# Fitting an antibody to a bacterial lipoyl-binding domain

A lysine sits in a short loop between two strands of this bacterial lipoyl-binding domain. In this protein family, that lysine typically carries the lipoyl cofactor. Our binder, an antibody Fv, is modelled against this loop and the strands nearby. All the structures and shifts in binding below come from computation, with nothing measured in a lab.

Target: MKVVDLTIPDIGDADSIELIQWNFKEGETFAEGDEICDLVTDKATFSLEAPSAGVIQKILIPAKSKVEIGQKAAILEIQEDA

Starting antibody: VH: EVKLVESGGGLVQPGGSLKLSCATSGFPFSKNKMYWVRQNSEKRLEWVAFITSNGESTFYADIVKGRFTISRDNAKNTLYLQMSRLKSEDTAMYYCTRVKNAKLGGVIISLILLDWGQGTLVTVSA VL: DIQMTQTTSSLSASLGDRVTISCRASQDISNGLNWYQQKPDGTVKLLIFYASRLQSGVPSRFSGSGSGTDYSLTISNLEQEDIATYFCQQGLTLKLTFGGGTKLEIL

Here is the predicted structure of the unmutated complex.
Amino acid sequence: MKVVDLTIPDIGDADSIELIQWNFKEGETFAEGDEICDLVTDKATFSLEAPSAGVIQKILIPAKSKVEIGQKAAILEIQEDA
Amino acid sequence: EVKLVESGGGLVQPGGSLKLSCATSGFPFSKNKMYWVRQNSEKRLEWVAFITSNGESTFYADIVKGRFTISRDNAKNTLYLQMSRLKSEDTAMYYCTRVKNAKLGGVIISLILLDWGQGTLVTVSA
Amino acid sequence: DIQMTQTTSSLSASLGDRVTISCRASQDISNGLNWYQQKPDGTVKLLIFYASRLQSGVPSRFSGSGSGTDYSLTISNLEQEDIATYFCQQGLTLKLTFGGGTKLEIL
């Protein structure tokens, strides 16, 4: 198990990014590929996926927040790849 | 079997109000994003309002912003649209729709209207 | 906003025919293109999503193709039940937009 930051990825040429929903609560477990949160811009709709199975340790940005590329949105505890 | 049943449409004068309901069953309503979509007399389809699965975020088409409010009651599996200050151009068949995500590549998703109700007619006429 | 154009507003064909309905986006939508069928009674159902993926329960005579800005719905071996209006819709952005529809009549 390792602790990683969930960060807002570089999504190209967009005016603003809004985090619109968390699909998991703090302490709730997720599987690899699960959609952890949803984002929108004027250019596209996005979903950030879990890199592996794990749990949300802490949500740093509430839903309905404007966010920036590279911003830390949550702290995850995830399984290391075998 | 998935069901979405809209109700609350009718004839109303300009400036009036209506509240639409969409009773749902056959799927985990609280896990689905939802849209209201309308079809006017020229048969054009347009989105009206969007709500996230837990209700945290709502979005509106510019032409209804400030006049319409989308909401949901996940305990009752019901979606709502409160319409106020109605105008003749709001005359349409209003559909409740269930959203599905499809991955386009990387983190980008497409929003798909997976299931549609049969619609409820709103007529705004003097 | 992304505009969706279906230049053919109506189309007549015979039972057993193969027809193609076109849809064009004003910008690249990265296969975020869906097709819907609206029956004369107003009932709407999803046919195709992600440009080419067949929705569960939809007959295999329906298919979708295209990429970028240009997309098509093909209906082979037309049946009487295919009398309907067909709409494309982009779902790349939250501000969904629809084509104007193509009404299919069977002679």
């Amino acid at each position: 198990m390792k602790v990683v930051d969930l960060t807002i990825p570089d999504i190209g040429d967009a005016d603003s990014i809004e985090l619109i929903q968390w699909n998991f609560k703090e302490g709730e477990t997720f599987a690899e590929g699960d959609e952890i949160c949803d984002l929108v811009t004027d250019k596209a709709t996005f979903s950030l996926e879990a890199p592996s199975a794990g749990v949300i340790q802490k949500i740093l940005i509430p839903a309905k927040s404007k966010v920036e590329i590279g911003q830390k949105a949550a702290i995850l505890e995830i399984q290391e790849d075998a | 079997e998935v069901k979405l049943v809209e109700s609350g449409g009718g004839l109303v004068q300009p400036g009036g109000s209506l509240k639409l309901s969409c009773a749902t069953s056959g799927f985990p309503f609280s896990k689905n994003k939802m849209y209201w979509v309308r079809q006017n007399s020229e048969k054009r389809l347009e989105w009206v309002a969007f709500i996230t699965s837990n209700g945290e975020s709502t979005f509106y088409a510019d032409i209804v912003k400030g006049r319409f409010t989308i909401s949901r009651d996940n305990a009752k599996n019901t979606l709502y649209l409160q319409m106020s200050r109605l105008k003749s151009e709001d005359t349409a068949m209003y559909y409740c729709t269930r959203v599905k995500n499809a991955k386009l590549g990387g983190v980008i998703i497409s929003l798909i209207l997976l299931d549609w109700g049969q619609g409820t007619l709103v007529t705004v006429s003097a | 906003d992304i505009q969706m154009t279906q230049t053919t507003s109506s189309l007549s064909a015979s039972l057993g025919d193969r027809v193609t309905i076109s849809c064009r986006a004003s910008q690249d939508i990265s296969n975020g293109l869906n097709w819907y069928q609206q029956k004369p009674d107003g009932t709407v159902k999803l046919l195709i999503f992600y440009a080419s993926r067949l929705q569960s329960g939809v007959p295999s005579r329906f298919s979708g193709s295209g990429s970028g800005t240009d997309y098509s719905l093909t209906i082979s071996n037309l049946e009487q039940e295919d009398i309907a209006t067909y709409f494309c819709q982009q779902g790349l952005t939250l501000k969904l937009t629809f084509g104007g529809g193509t009404k299919l009549e069977i002679l």

Numbering is sequential along each chain. Antibody residues are labelled heavy or light, and all others belong to the target.

At the start, heavy CDR-H2 covers Ile20 and Gln21, while CDR-H3 pairs backbone to backbone with the strand carrying Thr45, Phe46 and Ser47. Light CDR-L3 lies beside the loop lysine, Lys43. Each step mutates the current lead, initially this design, and is compared with it.

## Step 1: heavy A102V, V107P and I109T

In CDR-H3, heavy Ala102 has no steady contact. Heavy Val107 packs on Phe46 and Leu48, and heavy Ile109 lies along Thr45, Phe46 and Ser47.

Predicted affinity increases, and this becomes the current lead. Heavy Pro107 keeps Phe46 and the backbone bond to Ser47, while heavy Thr109 adds hydrogen bonds to Thr45. Heavy Val102 stays out of contact. A hydroxyl may suit this polar spot, and proline may stiffen the loop, though neither is tested alone.

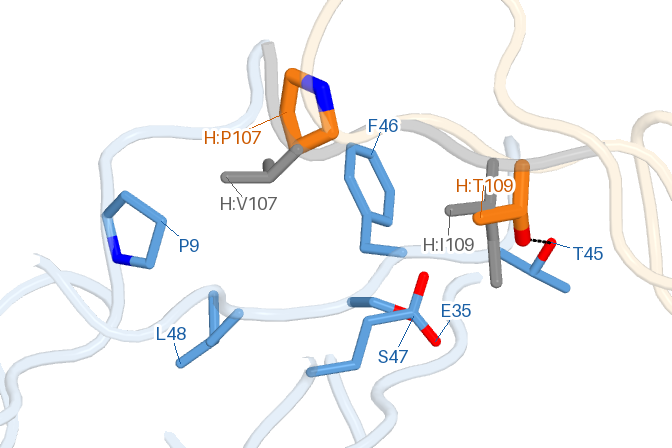
Heavy V107P and I109T near Thr45, Phe46 and Ser47, with old side chains gray, new ones orange and target residues blue. Only one of the repeated predictions is pictured each time, with dashes for its possible hydrogen bonds; some don't hold up in repeat predictions, and the text doesn't count them.

## Step 2: heavy S53R and E56M

Heavy Ser53 hydrogen-bonds to Gln21, and heavy Glu56 grazes Ala63 and Lys64.

The pair is predicted to be strongly deleterious and is dropped. No reliable pose emerges, so the cause is uncertain, but arginine may be too long to replace serine's close bond.

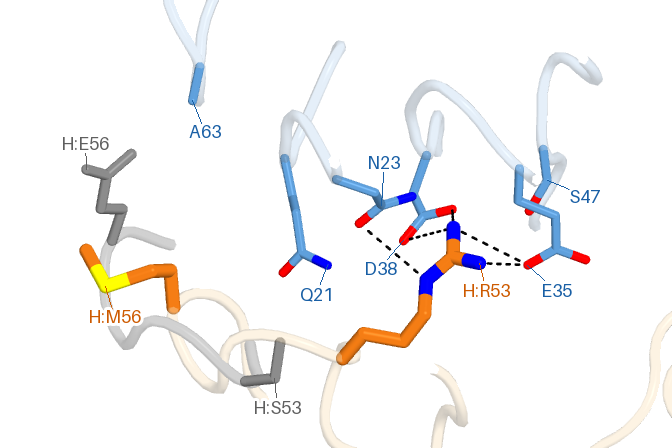
Heavy S53R and E56M around Gln21 and Ala63.

## Step 3: heavy E56Q and G105Y

Heavy Glu56 has only that glancing contact, and heavy Gly105 in CDR-H3 has no steady partner.

These mutations are predicted to improve binding, and both carry forward. Heavy Gln56 packs on Ala63 and hydrogen-bonds to the Trp22 backbone, which heavy Asn54 now reaches too. Those bonds may explain the gain, as heavy Tyr105 makes no lasting contact.

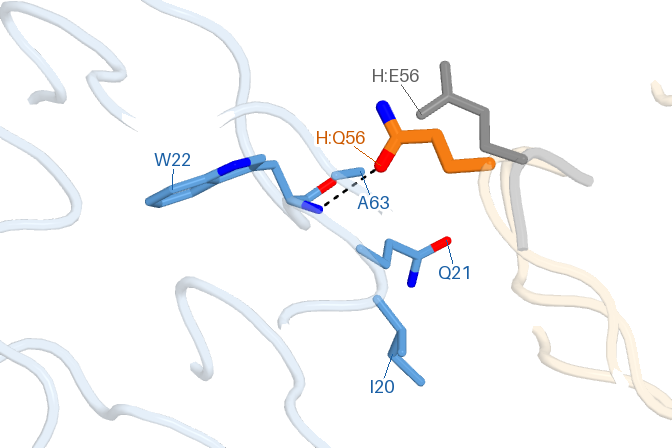
Heavy E56Q beside Trp22 and Ala63.

## Step 4: heavy F50I, T58W and I108M

Heavy Phe50 brushes Ile20, heavy Thr58 has no stable contact, and heavy Ile108 packs on Ala44 and Phe46.

The set is predicted to be neutral, so the current lead stays. Heavy Ile50 loses Ile20, heavy Trp58 reaches Lys64, and heavy Met108 keeps both partners. Small gains and losses may cancel.

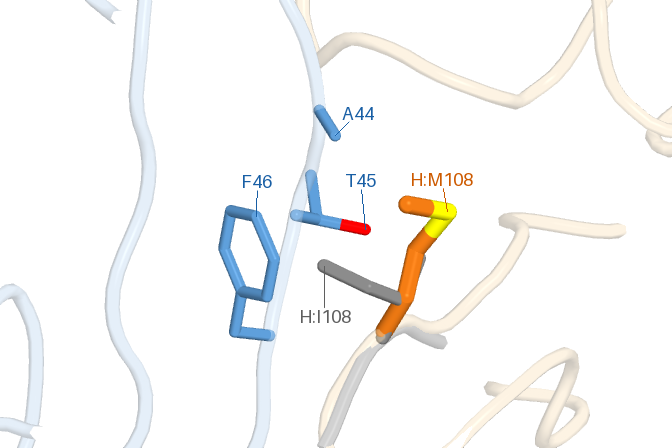
Heavy I108M against Ala44, Thr45 and Phe46.

## Step 5: heavy F50M, S53L and K103L

Heavy Phe50 skims Ile20, heavy Ser53 bonds to Gln21, and heavy Lys103 forms a salt bridge with Glu49.

Predicted affinity decreases sharply, and the variant, which has no dependable pose, is discarded. Leucine can supply neither a hydroxyl nor a charge, so two polar contacts are probably lost together.

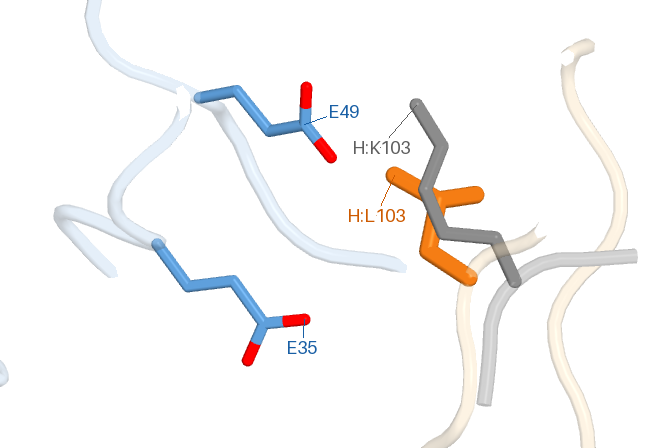
Heavy K103L near Glu35 and Glu49, laid onto the earlier pose.

## Step 6: heavy T52R and F59T

Heavy Thr52 packs on Ile20 and Gln21 and hydrogen-bonds to the latter. Heavy Phe59 covers Ile20 and Val40.

This is expected to be a much weaker binder and is set aside. The model cannot place it confidently. Arginine may crowd Ile20, while threonine offers the hydrophobic patch much less cover than a ring.

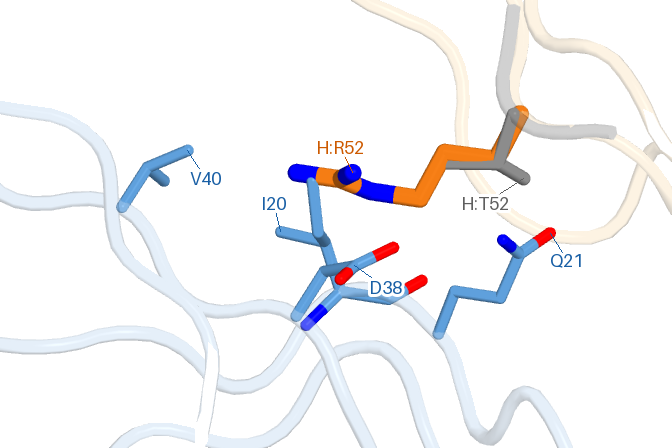
Heavy T52R near Ile20, Gln21 and Asp38, overlaid on the earlier pose.

## Step 7: heavy K33R and N54G

Heavy Lys33, in CDR-H1, forms a salt bridge with Asp38. Heavy Asn54 bonds to Gln21 and the Trp22 backbone.

The pair is predicted to impair binding and is not kept. Heavy Arg33 bridges both Glu35 and Asp38, but heavy Gly54 retains only a backbone bond to Gln21. The extra salt bridge apparently does not make up for the lost contacts or a looser loop.

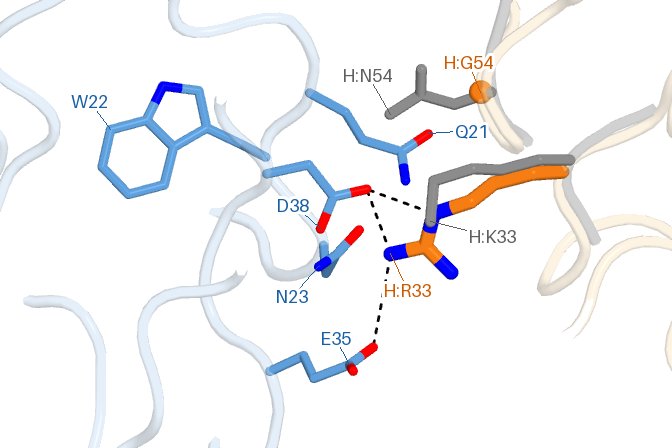
Heavy K33R and N54G with Gln21, Trp22, Glu35 and Asp38.

## Step 8: heavy F59R and light L94N

Heavy Phe59 rests on Ile20 and Val40, while light Leu94 just reaches Val40 and Thr45.

Predicted affinity decreases steeply, leaving the current lead in place. There is no trustworthy pose, but both mutations bring polar groups to Val40, which likely prefers nonpolar neighbors.

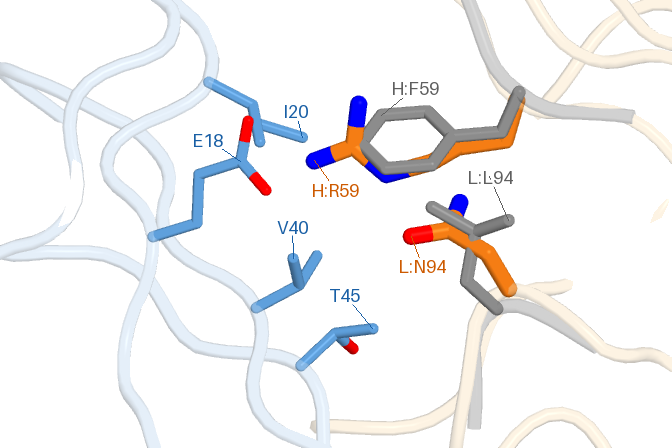
Heavy F59R and light L94N near Ile20, Val40 and Thr45, on the earlier pose.

## Step 9: heavy T52N and P107L

Heavy Thr52 sits against Ile20 and Gln21. Heavy Pro107 contacts Phe46 and Ser47.

The combination is predicted to be highly deleterious and goes no further. Its pose is unresolved. Asparagine lacks threonine's methyl group and leucine lacks proline's rigidity, and either could matter.

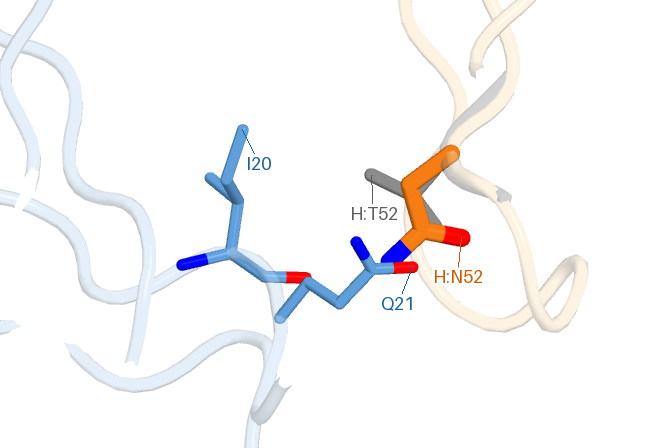
Heavy T52N beside Ile20 and Gln21, superimposed on the earlier pose.

## Step 10: heavy T52R and light L92Q

Heavy Thr52 contacts Ile20 and Gln21, and light Leu92 shares a backbone bond with Thr45.

A far weaker binder is expected, with no convincing pose, so neither mutation stays. Glutamine could in principle keep a backbone bond, which casts suspicion on the bulky arginine.

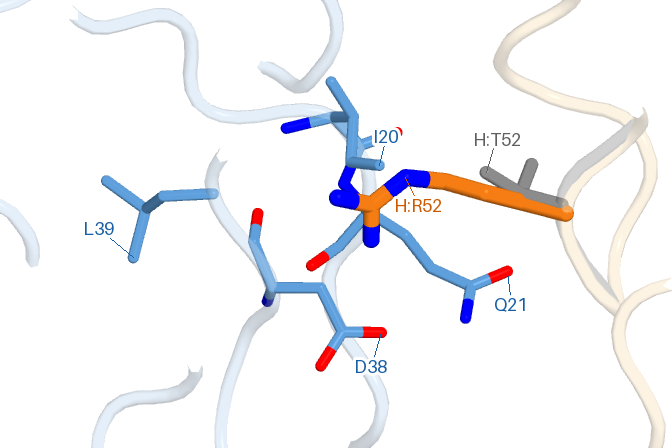
Heavy T52R near Ile20, Gln21 and Asp38, placed on the earlier pose.

## Step 11: heavy G55S and Q56R

Heavy Gly55 grazes Gln21, while heavy Gln56 contacts Ala63 and the Trp22 backbone.

These are predicted to impair binding severely and are dropped. Without a firm pose we can only guess: the CDR-H2 turn may need glycine's flexibility, or arginine may sit poorly near Lys64.

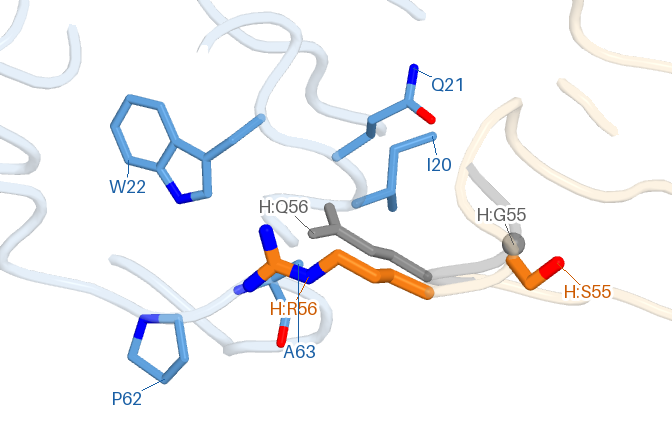
Heavy G55S and Q56R near Gln21, Trp22 and Ala63, laid onto the earlier pose.

## Step 12: heavy S57N and I108E

Heavy Ser57 packs on Ile20 and bonds to its backbone. Heavy Ile108 lies on Ala44 and Phe46.

Predicted affinity decreases greatly, and the current lead holds. The pose is uncertain, but asparagine may overfill serine's space, and a charge against Phe46 is probably costly.

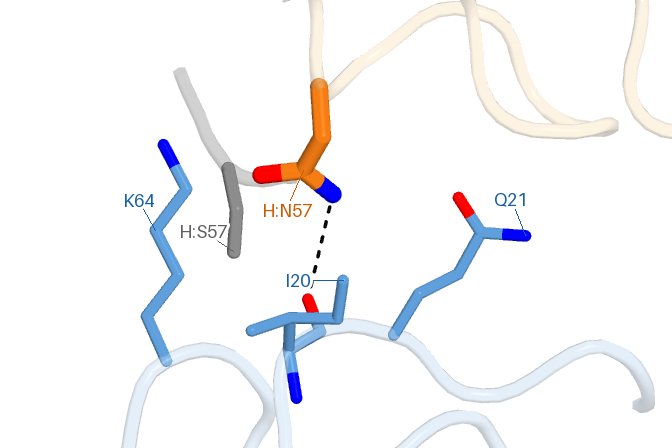
Heavy S57N next to Ile20, Gln21 and Lys64.

## Step 13: heavy N101T and I108M

Heavy Asn101 has no steady contact in the current lead, and heavy Ile108 touches Ala44 and Phe46.

The pair is predicted to be beneficial and becomes the current lead. Heavy Thr101 brushes Glu35, and heavy Met108 keeps both partners. Next door, heavy Thr109 gains Phe46 packing and a bond to the Thr45 backbone. That bond also appears in step 4, so flexible methionine may help the loop settle, though its share of the gain is unknown.

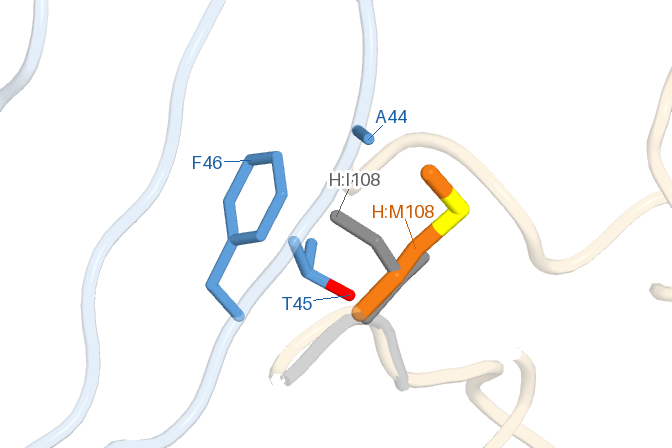
Heavy I108M alongside Ala44, Thr45 and Phe46.

## Step 14: heavy F59L and light L92I

Heavy Phe59 covers Ile20 and Val40. Light Leu92 packs on Ala44 and bonds to the Thr45 backbone.

This variant is expected to be a much weaker binder and is rejected. Heavy Leu59 makes no steady contact, and light Ile92 keeps the backbone bond but loses Ala44. Shape seems to count here as well as hydrophobicity.

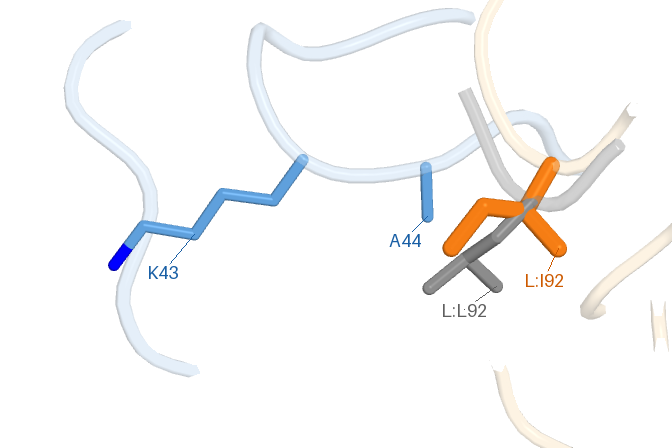
Light L92I near Lys43 and Ala44.

## Step 15: heavy S53N, Q56E and S110E, with light S30F

Heavy Ser53 bonds to Gln21, and heavy Gln56 contacts Trp22 and Ala63. Heavy Ser110 grazes Thr45, while light Ser30 in CDR-L1 has no steady partner.

Predicted affinity increases, and all four carry forward. Heavy Asn53 packs on Gln21 and keeps its backbone bond to it. However, heavy Glu56 loses the Trp22 bond and heavy Asn54 lets go of Gln21. Heavy Glu110 and light Phe30 add no contacts, leaving the gain unexplained.

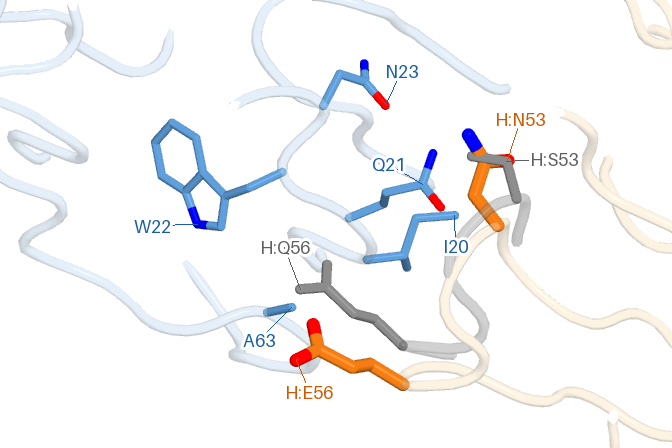
Heavy S53N and Q56E around Gln21, Trp22 and Ala63.

## Step 16: heavy T52I, E110L and L111I, with light L94Y

Heavy Thr52 packs on Ile20 and Gln21, and heavy Leu111 on Thr45. Heavy Glu110 and light Leu94 skim Thr45, the latter also Val40.

The set is predicted to be strongly deleterious and is discarded. No clear pose points to a cause, though isoleucine and tyrosine may crowd their sites.

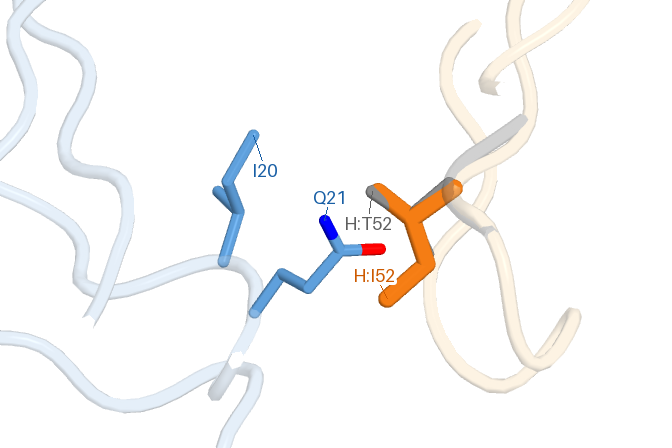
Heavy T52I beside Ile20 and Gln21, overlaid on the earlier pose.

## Step 17: heavy S57E and F59L, with light L92S

Heavy Ser57 bonds to the Ile20 backbone, heavy Phe59 spans Glu18, Ile20 and Val40, and light Leu92 contacts Ala44 and Thr45.

Predicted affinity decreases markedly, so the current lead remains. The pose is unreliable, but glutamate is a poor substitute for a short hydrogen-bond donor, and the other two mutations probably weaken packing.

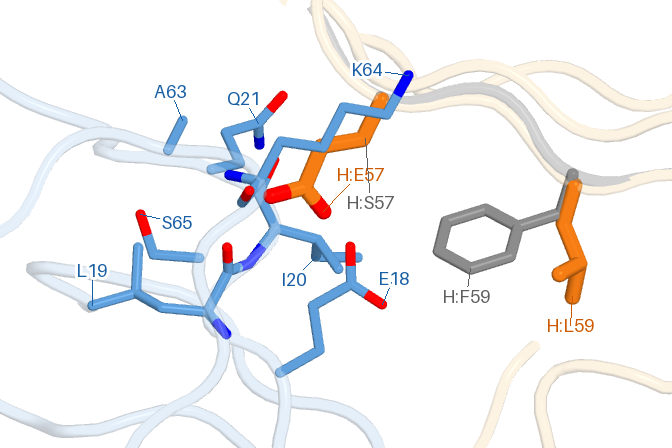
Heavy S57E and F59L near Glu18 and Ile20, on the earlier pose.

## Step 18: heavy S57F, K103N and P107S, with light G91Y

Heavy Ser57 holds Ile20, heavy Lys103 pairs with Glu49, and heavy Pro107 contacts Phe46 and Ser47. Light Gly91 has no steady contact.

The four are predicted to impair binding greatly and are not kept. No credible pose results. Added bulk, a lost salt bridge and reduced Phe46 packing could all contribute.

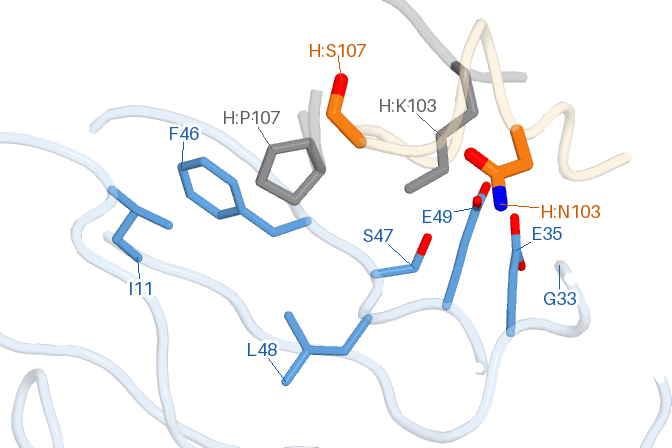
Heavy K103N and P107S near Phe46, Ser47 and Glu49, laid onto the earlier pose.

## What this target wants

The best design comes from step 15. It has a confidently modelled interface and is expected to be a much stronger binder than the start. It carries heavy S53N, N101T, A102V, G105Y, V107P, I108M, I109T and S110E, plus light S30F, with heavy position 56 back at glutamate.

Final antibody: VH: EVKLVESGGGLVQPGGSLKLSCATSGFPFSKNKMYWVRQNSEKRLEWVAFITNNGESTFYADIVKGRFTISRDNAKNTLYLQMSRLKSEDTAMYYCTRVKTVKLYGPMTELILLDWGQGTLVTVSA VL: DIQMTQTTSSLSASLGDRVTISCRASQDIFNGLNWYQQKPDGTVKLLIFYASRLQSGVPSRFSGSGSGTDYSLTISNLEQEDIATYFCQQGLTLKLTFGGGTKLEIL

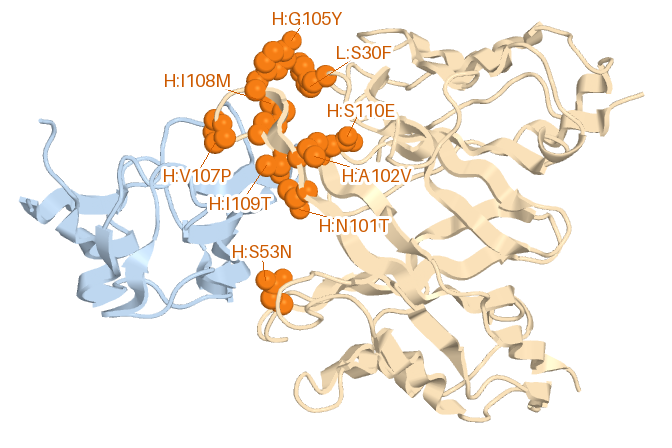
The final complex, with the target pale blue, the antibody pale orange and side chains that differ from the start as orange spheres.

Around the target's Ile20, Gln21 and Val40, the predictions favor compact heavy Thr52 and Ser57, an aromatic heavy Phe59, and serine or asparagine at heavy position 53. Every variant replacing heavy Thr52, Ser57 or Phe59 is predicted to be much weaker, though each also carries other mutations.

Along Ala44 to Ser47, they favor backbone pairing, supported by nonpolar heavy Pro107, Met108 and light Leu92, with heavy Thr109 hydrogen-bonding to Thr45. Positive heavy Lys33 and Lys103 complement the target's Asp38 and Glu49.

The predictions argue against long or bulky side chains at heavy positions 52, 53 and 57, against new charges on the hydrophobic patches, and against giving up the ring at heavy position 59.